# A nanobody against the SRC-1 SH2 domain

A conserved arginine marks the pocket where SH2 domains typically hold phosphotyrosine. The target here is the SH2 domain of the *Caenorhabditis elegans* tyrosine protein kinase SRC-1, and the binder is a 121-residue nanobody. All structures and binding effects below are computed, and none is measured.

Target sequence: WYAGKIPRNRAERLVLSSHLPKGTFLIREREADTREFALTIRDTDDQRNGGTVKHYKIKRLDHDQGYFITTRRTFRSLQELVRYYSDVPDGLCCQLTFPA

Starting nanobody: EVQLVESGGGVVQPGGSLRLSCAASGFTFSRHAMSWVRQAPGKGPEWVSSISAYSGTKLYADSVKGRFTISRDNSKNTLYLQMNSLRPEDTALYYCARDLIFEEDKPIEVSSQGTLVTVSS

Here is the predicted structure of the unmutated complex.
Amino acid sequence: WYAGKIPRNRAERLVLSSHLPKGTFLIREREADTREFALTIRDTDDQRNGGTVKHYKIKRLDHDQGYFITTRRTFRSLQELVRYYSDVPDGLCCQLTFPA
Amino acid sequence: EVQLVESGGGVVQPGGSLRLSCAASGFTFSRHAMSWVRQAPGKGPEWVSSISAYSGTKLYADSVKGRFTISRDNSKNTLYLQMNSLRPEDTALYYCARDLIFEEDKPIEVSSQGTLVTVSS
């Protein structure tokens, strides 16, 4: 699921690939700020018009102690973040279902 | 109905201090993360600081680290922001917010009137 430093529009194309379900996702480095990541999620099964894609900022804790998307919950690693949101959306548009 | 009411703003000189308060009602305050957001004249909303519901974890934007301290008193349903070493660039309308989520495509949404902080000589 880690795509590294790719353009946002390429991330959208990857999660909108045919035959992939709602909740297909990847994590990428943000182009404008290499200390931040983004979570790109496919928010629809509909492929007809490019679907709906959501992009969340993954902000970092001080001293590299972790990551968060919402102020309700922080994670020590990106792996823990992915595991958590694979079980529950908890404010995201949907659960993470399939790595792009 | 969720209500958030900010207070404590005012006019101060550079280097001064203010303490902002946010009175919350209409929800279980202790179960929600709370944040301060500010909006300077002519700019969009900017996240300032957050405090977790349970763990006491405090988060700060780089621009305010070491100068601002967020705290909460769950028995009073009140969120606080202690602002020290104030600078002219801290001049803004300050809002409190419940449970922020950070999206690339959407500005931070605020639903209250805020409290104005003006830092000028």

Numbering runs sequentially along each chain and follows no antibody scheme. Each design makes replacements in the best nanobody so far, called the parent, and is compared with it.

## The binder's third loop

What does L100I do to predicted binding?

Result: Improvement. Isoleucine keeps leucine's backbone hydrogen bonds with target Thr71 and also rests against that residue, suggesting that branching near the backbone fits well. L100I is carried forward.

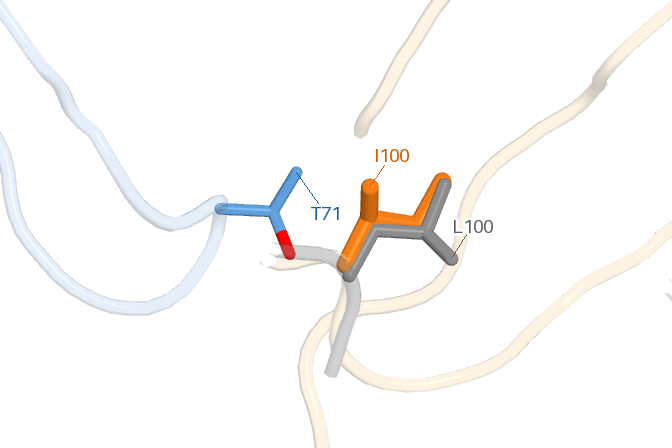
L100I beside target Thr71, with the old side chain gray, the new one orange and target residues blue. In every panel, a dashed line is a polar contact in that particular model; some don't hold up in repeat predictions, and the text doesn't count them.

Does I100L/F102M/E103R gain or lose affinity relative to the parent?

Result: It loses predicted affinity. Binder Leu100 only grazes the target, and Met102 lacks phenylalanine's contacts with target Phe68, Ile69 and Thr71. Binder Arg103 brings positive charge near target Lys54. Any of these could contribute.

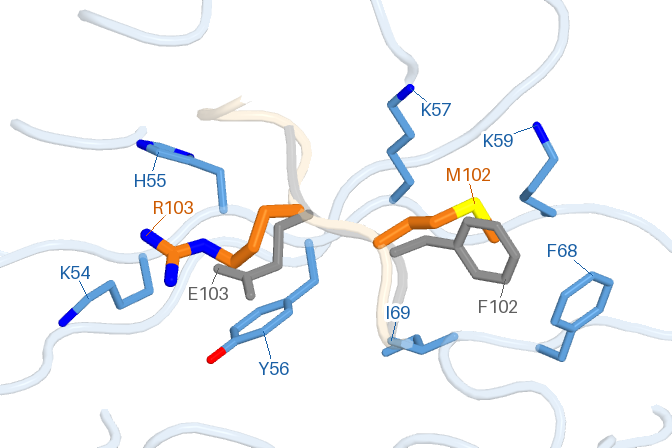
F102M/E103R with target Lys54, Tyr56, Lys57, Lys59 and Phe68.

On a budget that covers only improvements, does E103Y qualify?

Result: It qualifies; predicted binding goes up. Both side chains lie against target Tyr56, but an aromatic ring may be the better partner. Elsewhere, binder Asp99 gains a salt bridge with target Arg72. E103Y joins the parent.

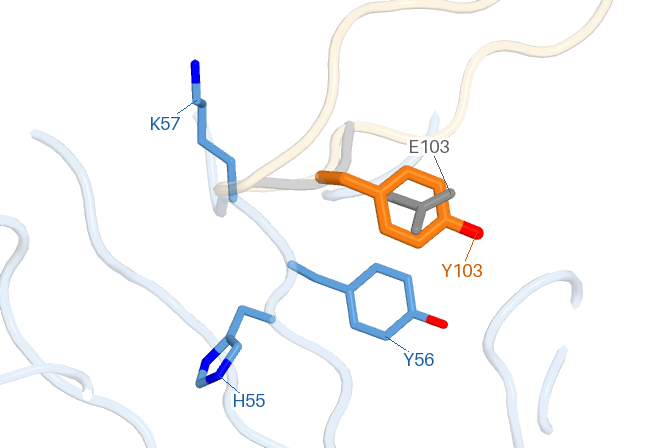
E103Y with target His55, Tyr56 and Lys57.

## The target's Thr71 loop and arginine pocket

What consequence does A33D/S55D/I100T have for binding?

Result: Predicted binding becomes stronger. Where alanine touches only target Thr71, binder Asp33 adds a salt bridge to target Arg72 and a hydrogen bond to its backbone. Binder Asp55 just brushes that arginine, while Thr100 keeps a backbone bond to target Thr71. Binder Arg31 and Ser52 also gain hydrogen bonds with target Arg72. The replacements are carried forward together, their separate shares unresolved by this design.

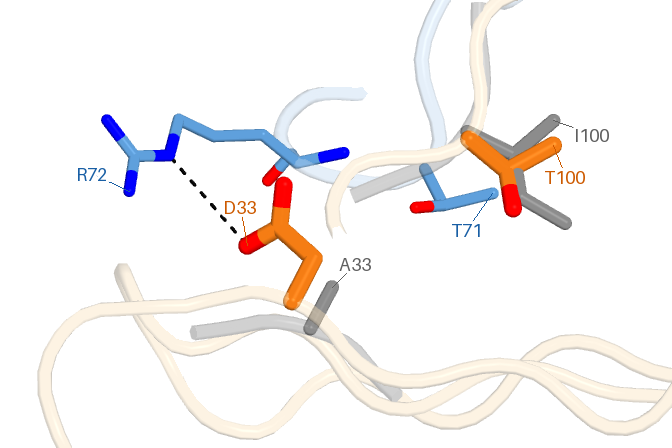
A33D/I100T with target Thr71 and Arg72.

What happens to binding with E104P?

Result: Predicted binding gets much weaker, and no reliable complex emerges. Binder Glu104 forms salt bridges with target Arg8, Arg28 and Arg30, and pairs its backbone with target His55. Proline has neither the charge nor a backbone NH, which probably explains the loss.

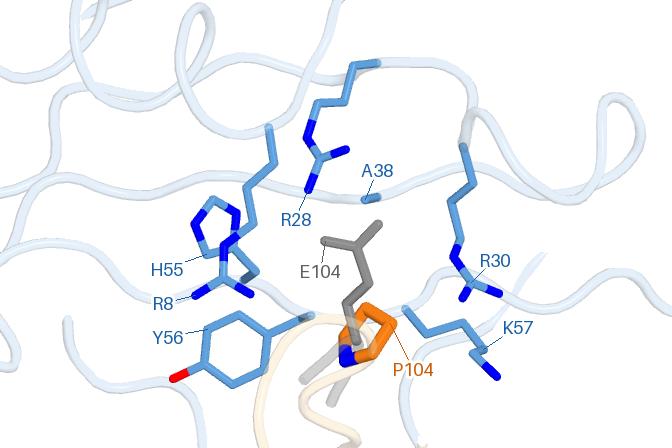
E104P with target Arg8, Arg28, Arg30 and His55.

Were the binder to carry D33E/Y54F/I101V, how would it fare?

Result: It is predicted to fare far worse than the parent. Binder Glu33 keeps the charge but loses the salt bridge to target Arg72. Binder Phe54, lacking tyrosine's hydroxyl, lets go of target Arg72 and Arg73, and the smaller Val101 misses target Gly91. No single replacement can be blamed.

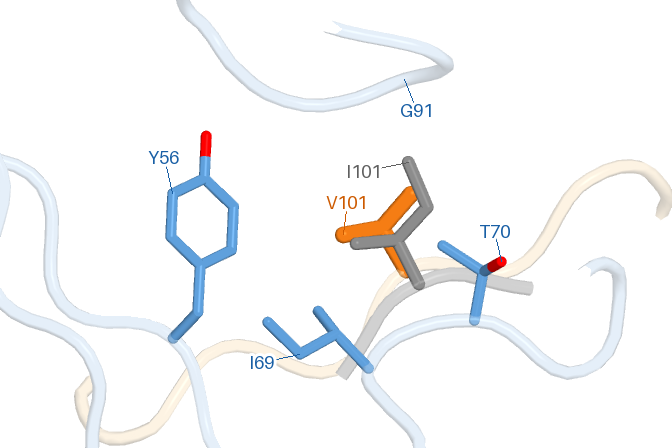
I101V with target Tyr56, Thr70 and Gly91.

## The patch around target Tyr56 and Gly91

Which word describes the predicted binding effect of I101D?

Result: Decline, and a large one. Binder Ile101 nestles among target Tyr56, Thr70 and Gly91, whereas the aspartate design cannot be placed with confidence. Burying a charge here is probably costly.

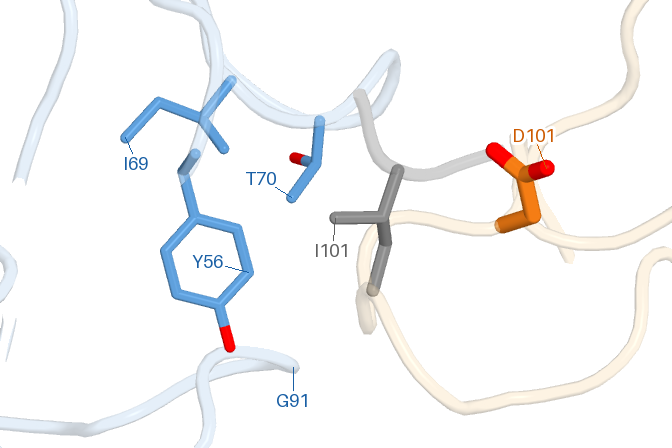
I101D laid onto the parent's pose, with target Tyr56, Thr70 and Gly91.

Is affinity gained or lost with I101Y?

Result: Much of the predicted affinity is lost. Tyrosine still meets target Thr70 and Gly91 but leaves Tyr56, and binder Thr100 loses its backbone bond with target Thr71. The ring may be too bulky to sit as isoleucine does.

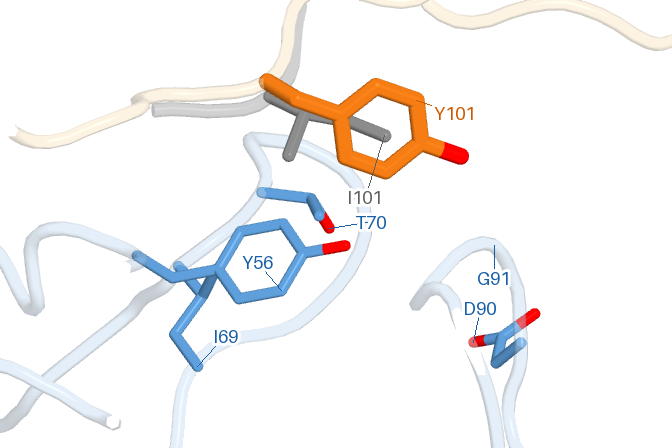
I101Y with target Tyr56, Thr70, Asp90 and Gly91.

## In and around the target's Phe68 to Arg73 stretch

Does S50L earn a place if only improvements count?

Result: No; predicted binding falls sharply. The small binder Ser50 sits against target Thr71, and with leucine the binding arrangement becomes uncertain. There may be no room for the larger side chain.

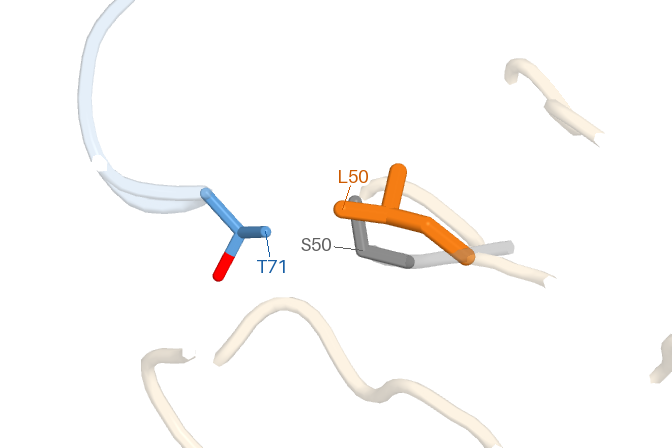
S50L with target Thr71.

What effect does R31K have on binding?

Result: Essentially none is predicted. Both residues hydrogen-bond to target Arg72 through their own backbone, which may explain why either side chain serves. The parent keeps Arg31.

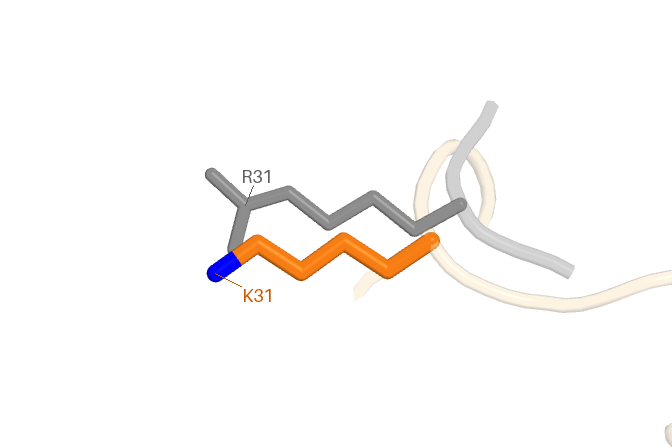
R31K, with no target residue close enough to be drawn.

What happens if we go with F102D?

Result: Predicted binding weakens greatly, leaving no dependable pose. Binder Phe102 lies against target Lys59, Phe68 and Thr71 while its backbone bonds to target Lys57 and Ile69. A short, charged aspartate probably cannot cover this surface, despite the nearby lysines.

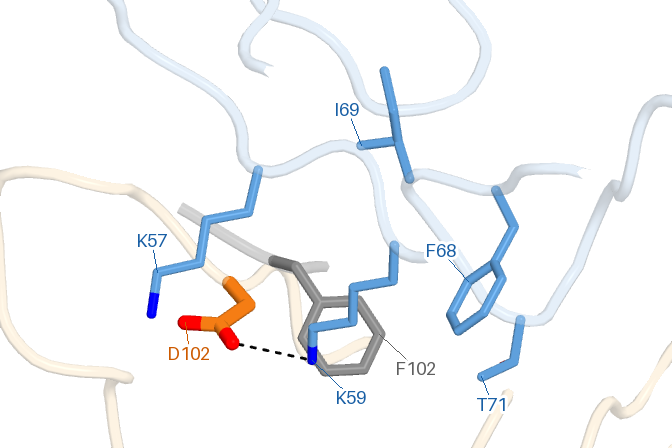
F102D with target Lys57, Lys59, Phe68, Ile69 and Thr71.

How would a binder carrying D33T compare with the parent?

Result: It is expected to do far worse. Threonine still touches target Thr71 and Arg72 but loses aspartate's salt bridge and hydrogen bond to the arginine. Binder Arg31 and Ser52 release it too, suggesting that Asp33 organizes a wider network.

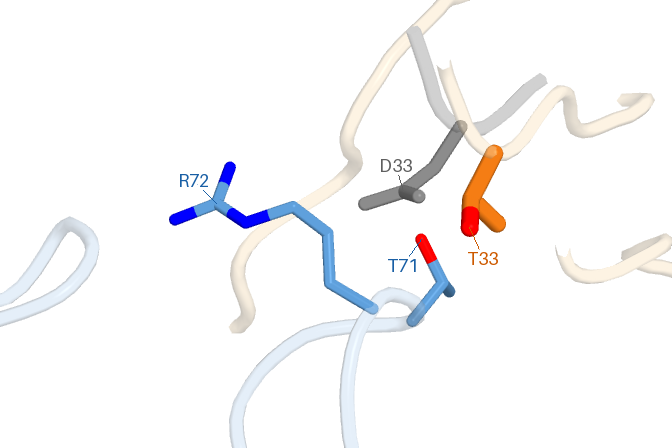
D33T with target Thr71 and Arg72.

What is the binding consequence of D33V?

Result: Decline, predicted to be steep. Valine keeps and loses the same contacts as threonine. Filling this space, with or without a hydroxyl, appears to be no substitute for aspartate's carboxylate.

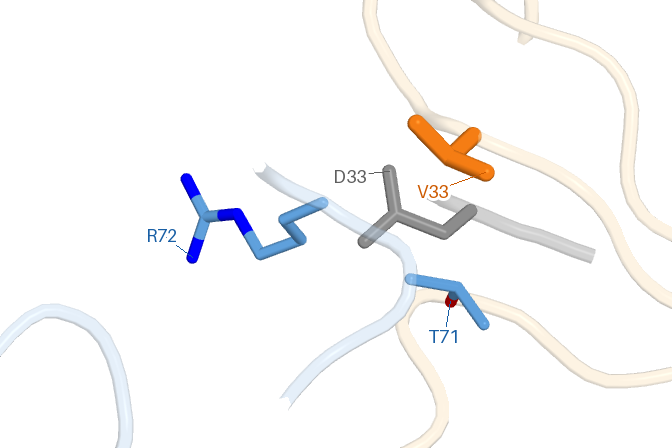
D33V with target Thr71 and Arg72.

Does Y54G gain or lose affinity?

Result: It suffers a large predicted loss. Binder Tyr54 leans on target Arg72 and Arg73 and hydrogen-bonds to the latter. Glycine makes no lasting contact, and its flexibility may also loosen the binder loop.

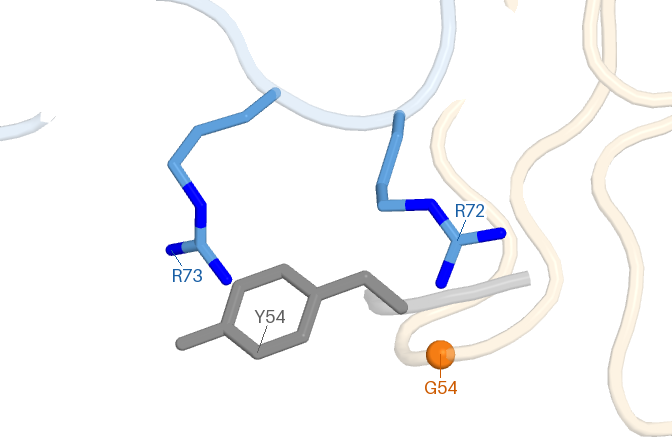
Y54G with target Arg72 and Arg73.

## The pocket rim and the surroundings of target Arg72

Would D105M qualify for a budget reserved for better binders?

Result: It would not; predicted binding drops heavily, with no trustworthy pose. Binder Asp105 only skims target Arg8 and His55, so direct contacts do not explain the drop. Its negative charge may suit the basic surroundings.

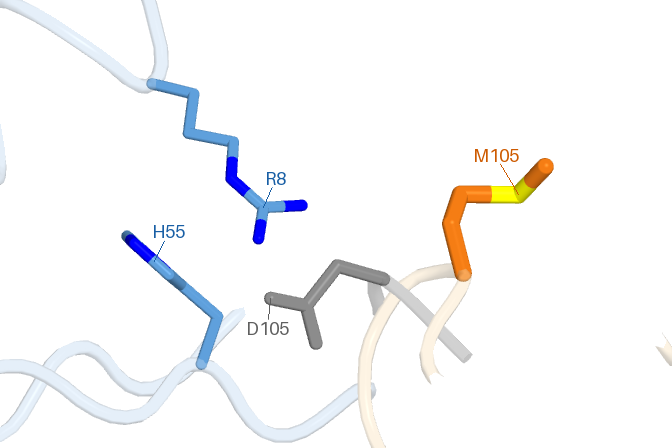
D105M with target Arg8 and His55.

What consequence does S52F have?

Result: Modelled binding becomes much weaker. Phenylalanine touches target Thr71, Arg72 and Thr74 but gives up serine's hydrogen bond to the Arg72 backbone. Binder Asp33 also loses its salt bridge, so the ring probably crowds the polar network.

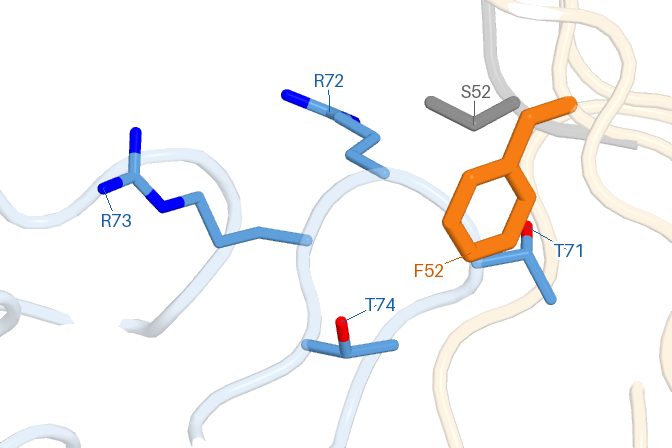
S52F with target Thr71, Arg72, Arg73 and Thr74.

What happens to binding with R31I/D33S/Y103M?

Result: Predicted binding gets weaker. Binder Ile31 loses the backbone bond to target Arg72, and binder Ser33 trades that arginine for hydrogen bonds to target Thr71. Binder Met103 stays against target Tyr56. The looser hold on the arginine is a plausible cause, though the replacements are not separated.

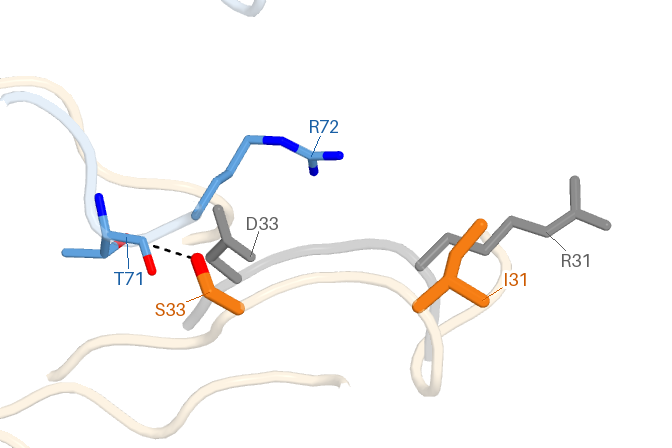
R31I/D33S with target Thr71 and Arg72.

## The pocket at target Arg8, Arg28 and Arg30

Were the binder to carry L59I/E104D/D105Y, how would it fare?

Result: Far worse than the parent, by prediction, and without a credible pose. In the parent, binder Leu59 meets target Leu61, Phe68 and Thr74, a fit that isoleucine could disturb. Binder Asp104 may fall short of the pocket arginines, and Tyr105 removes a neighboring charge. Their individual effects are unknown.

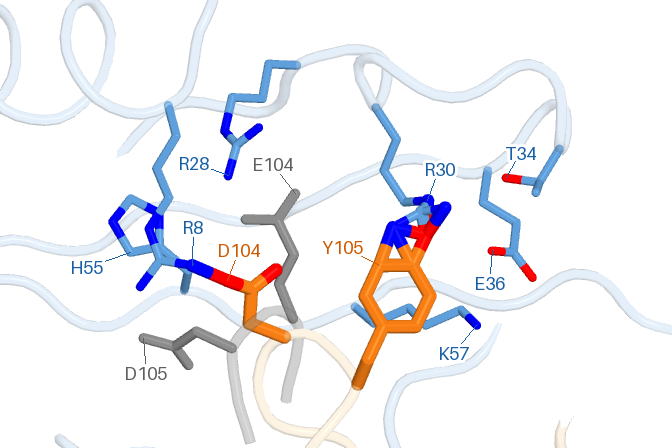
E104D/D105Y with target Arg8, Arg28, Arg30 and His55.

Which word sums up predicted binding after Y54H/E104H/D105T?

Result: Decline, a severe one, with no well-defined complex. The binder gives up the tyrosine that bonds to target Arg73, along with the acids in and beside the pocket. Each position is sensitive when changed alone, so all may contribute.

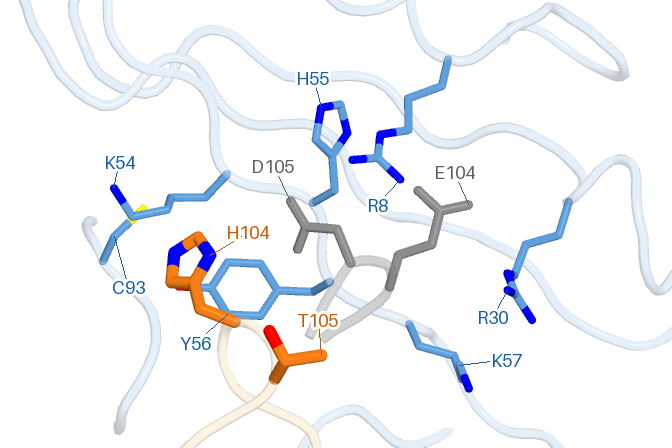
E104H/D105T laid onto the parent's pose, with target Arg8, Arg30 and His55.

## The whole interface

The best design carries A33D/S55D/L100T/E103Y relative to the start. It is predicted to bind far better than the starting nanobody, and its interface is modelled with confidence.

Final nanobody: EVQLVESGGGVVQPGGSLRLSCAASGFTFSRHDMSWVRQAPGKGPEWVSSISAYDGTKLYADSVKGRFTISRDNSKNTLYLQMNSLRPEDTALYYCARDTIFYEDKPIEVSSQGTLVTVSS

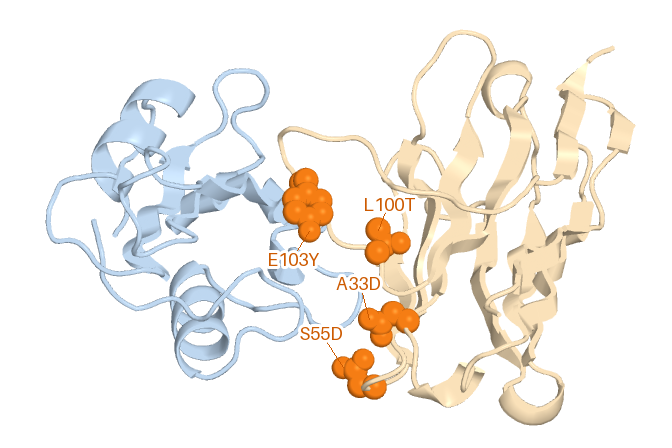
The final complex, with the target pale blue, the binder pale orange and side chains that differ from the start as orange spheres.

The predictions favor a binder that meets the target's arginines with well-placed acids. Binder Glu104 serves the pocket of target Arg8, Arg28 and Arg30, preferably with binder Asp105 alongside. Binder Asp33 holds target Arg72, supported by the binder's small Ser52 and aromatic, hydrogen-bonding Tyr54.

Between these sites, the favored third loop pairs its backbone with the target and presents uncharged side chains: threonine or isoleucine at binder position 100, isoleucine at 101, phenylalanine at 102 and tyrosine at 103. Binder position 31 accepts arginine or lysine.

The predictions disfavor bulk at binder positions 50, 52 and 101, negative charge at 101 or 102, removal of the ring at 54, and loss of the acids at 33, 104 and 105.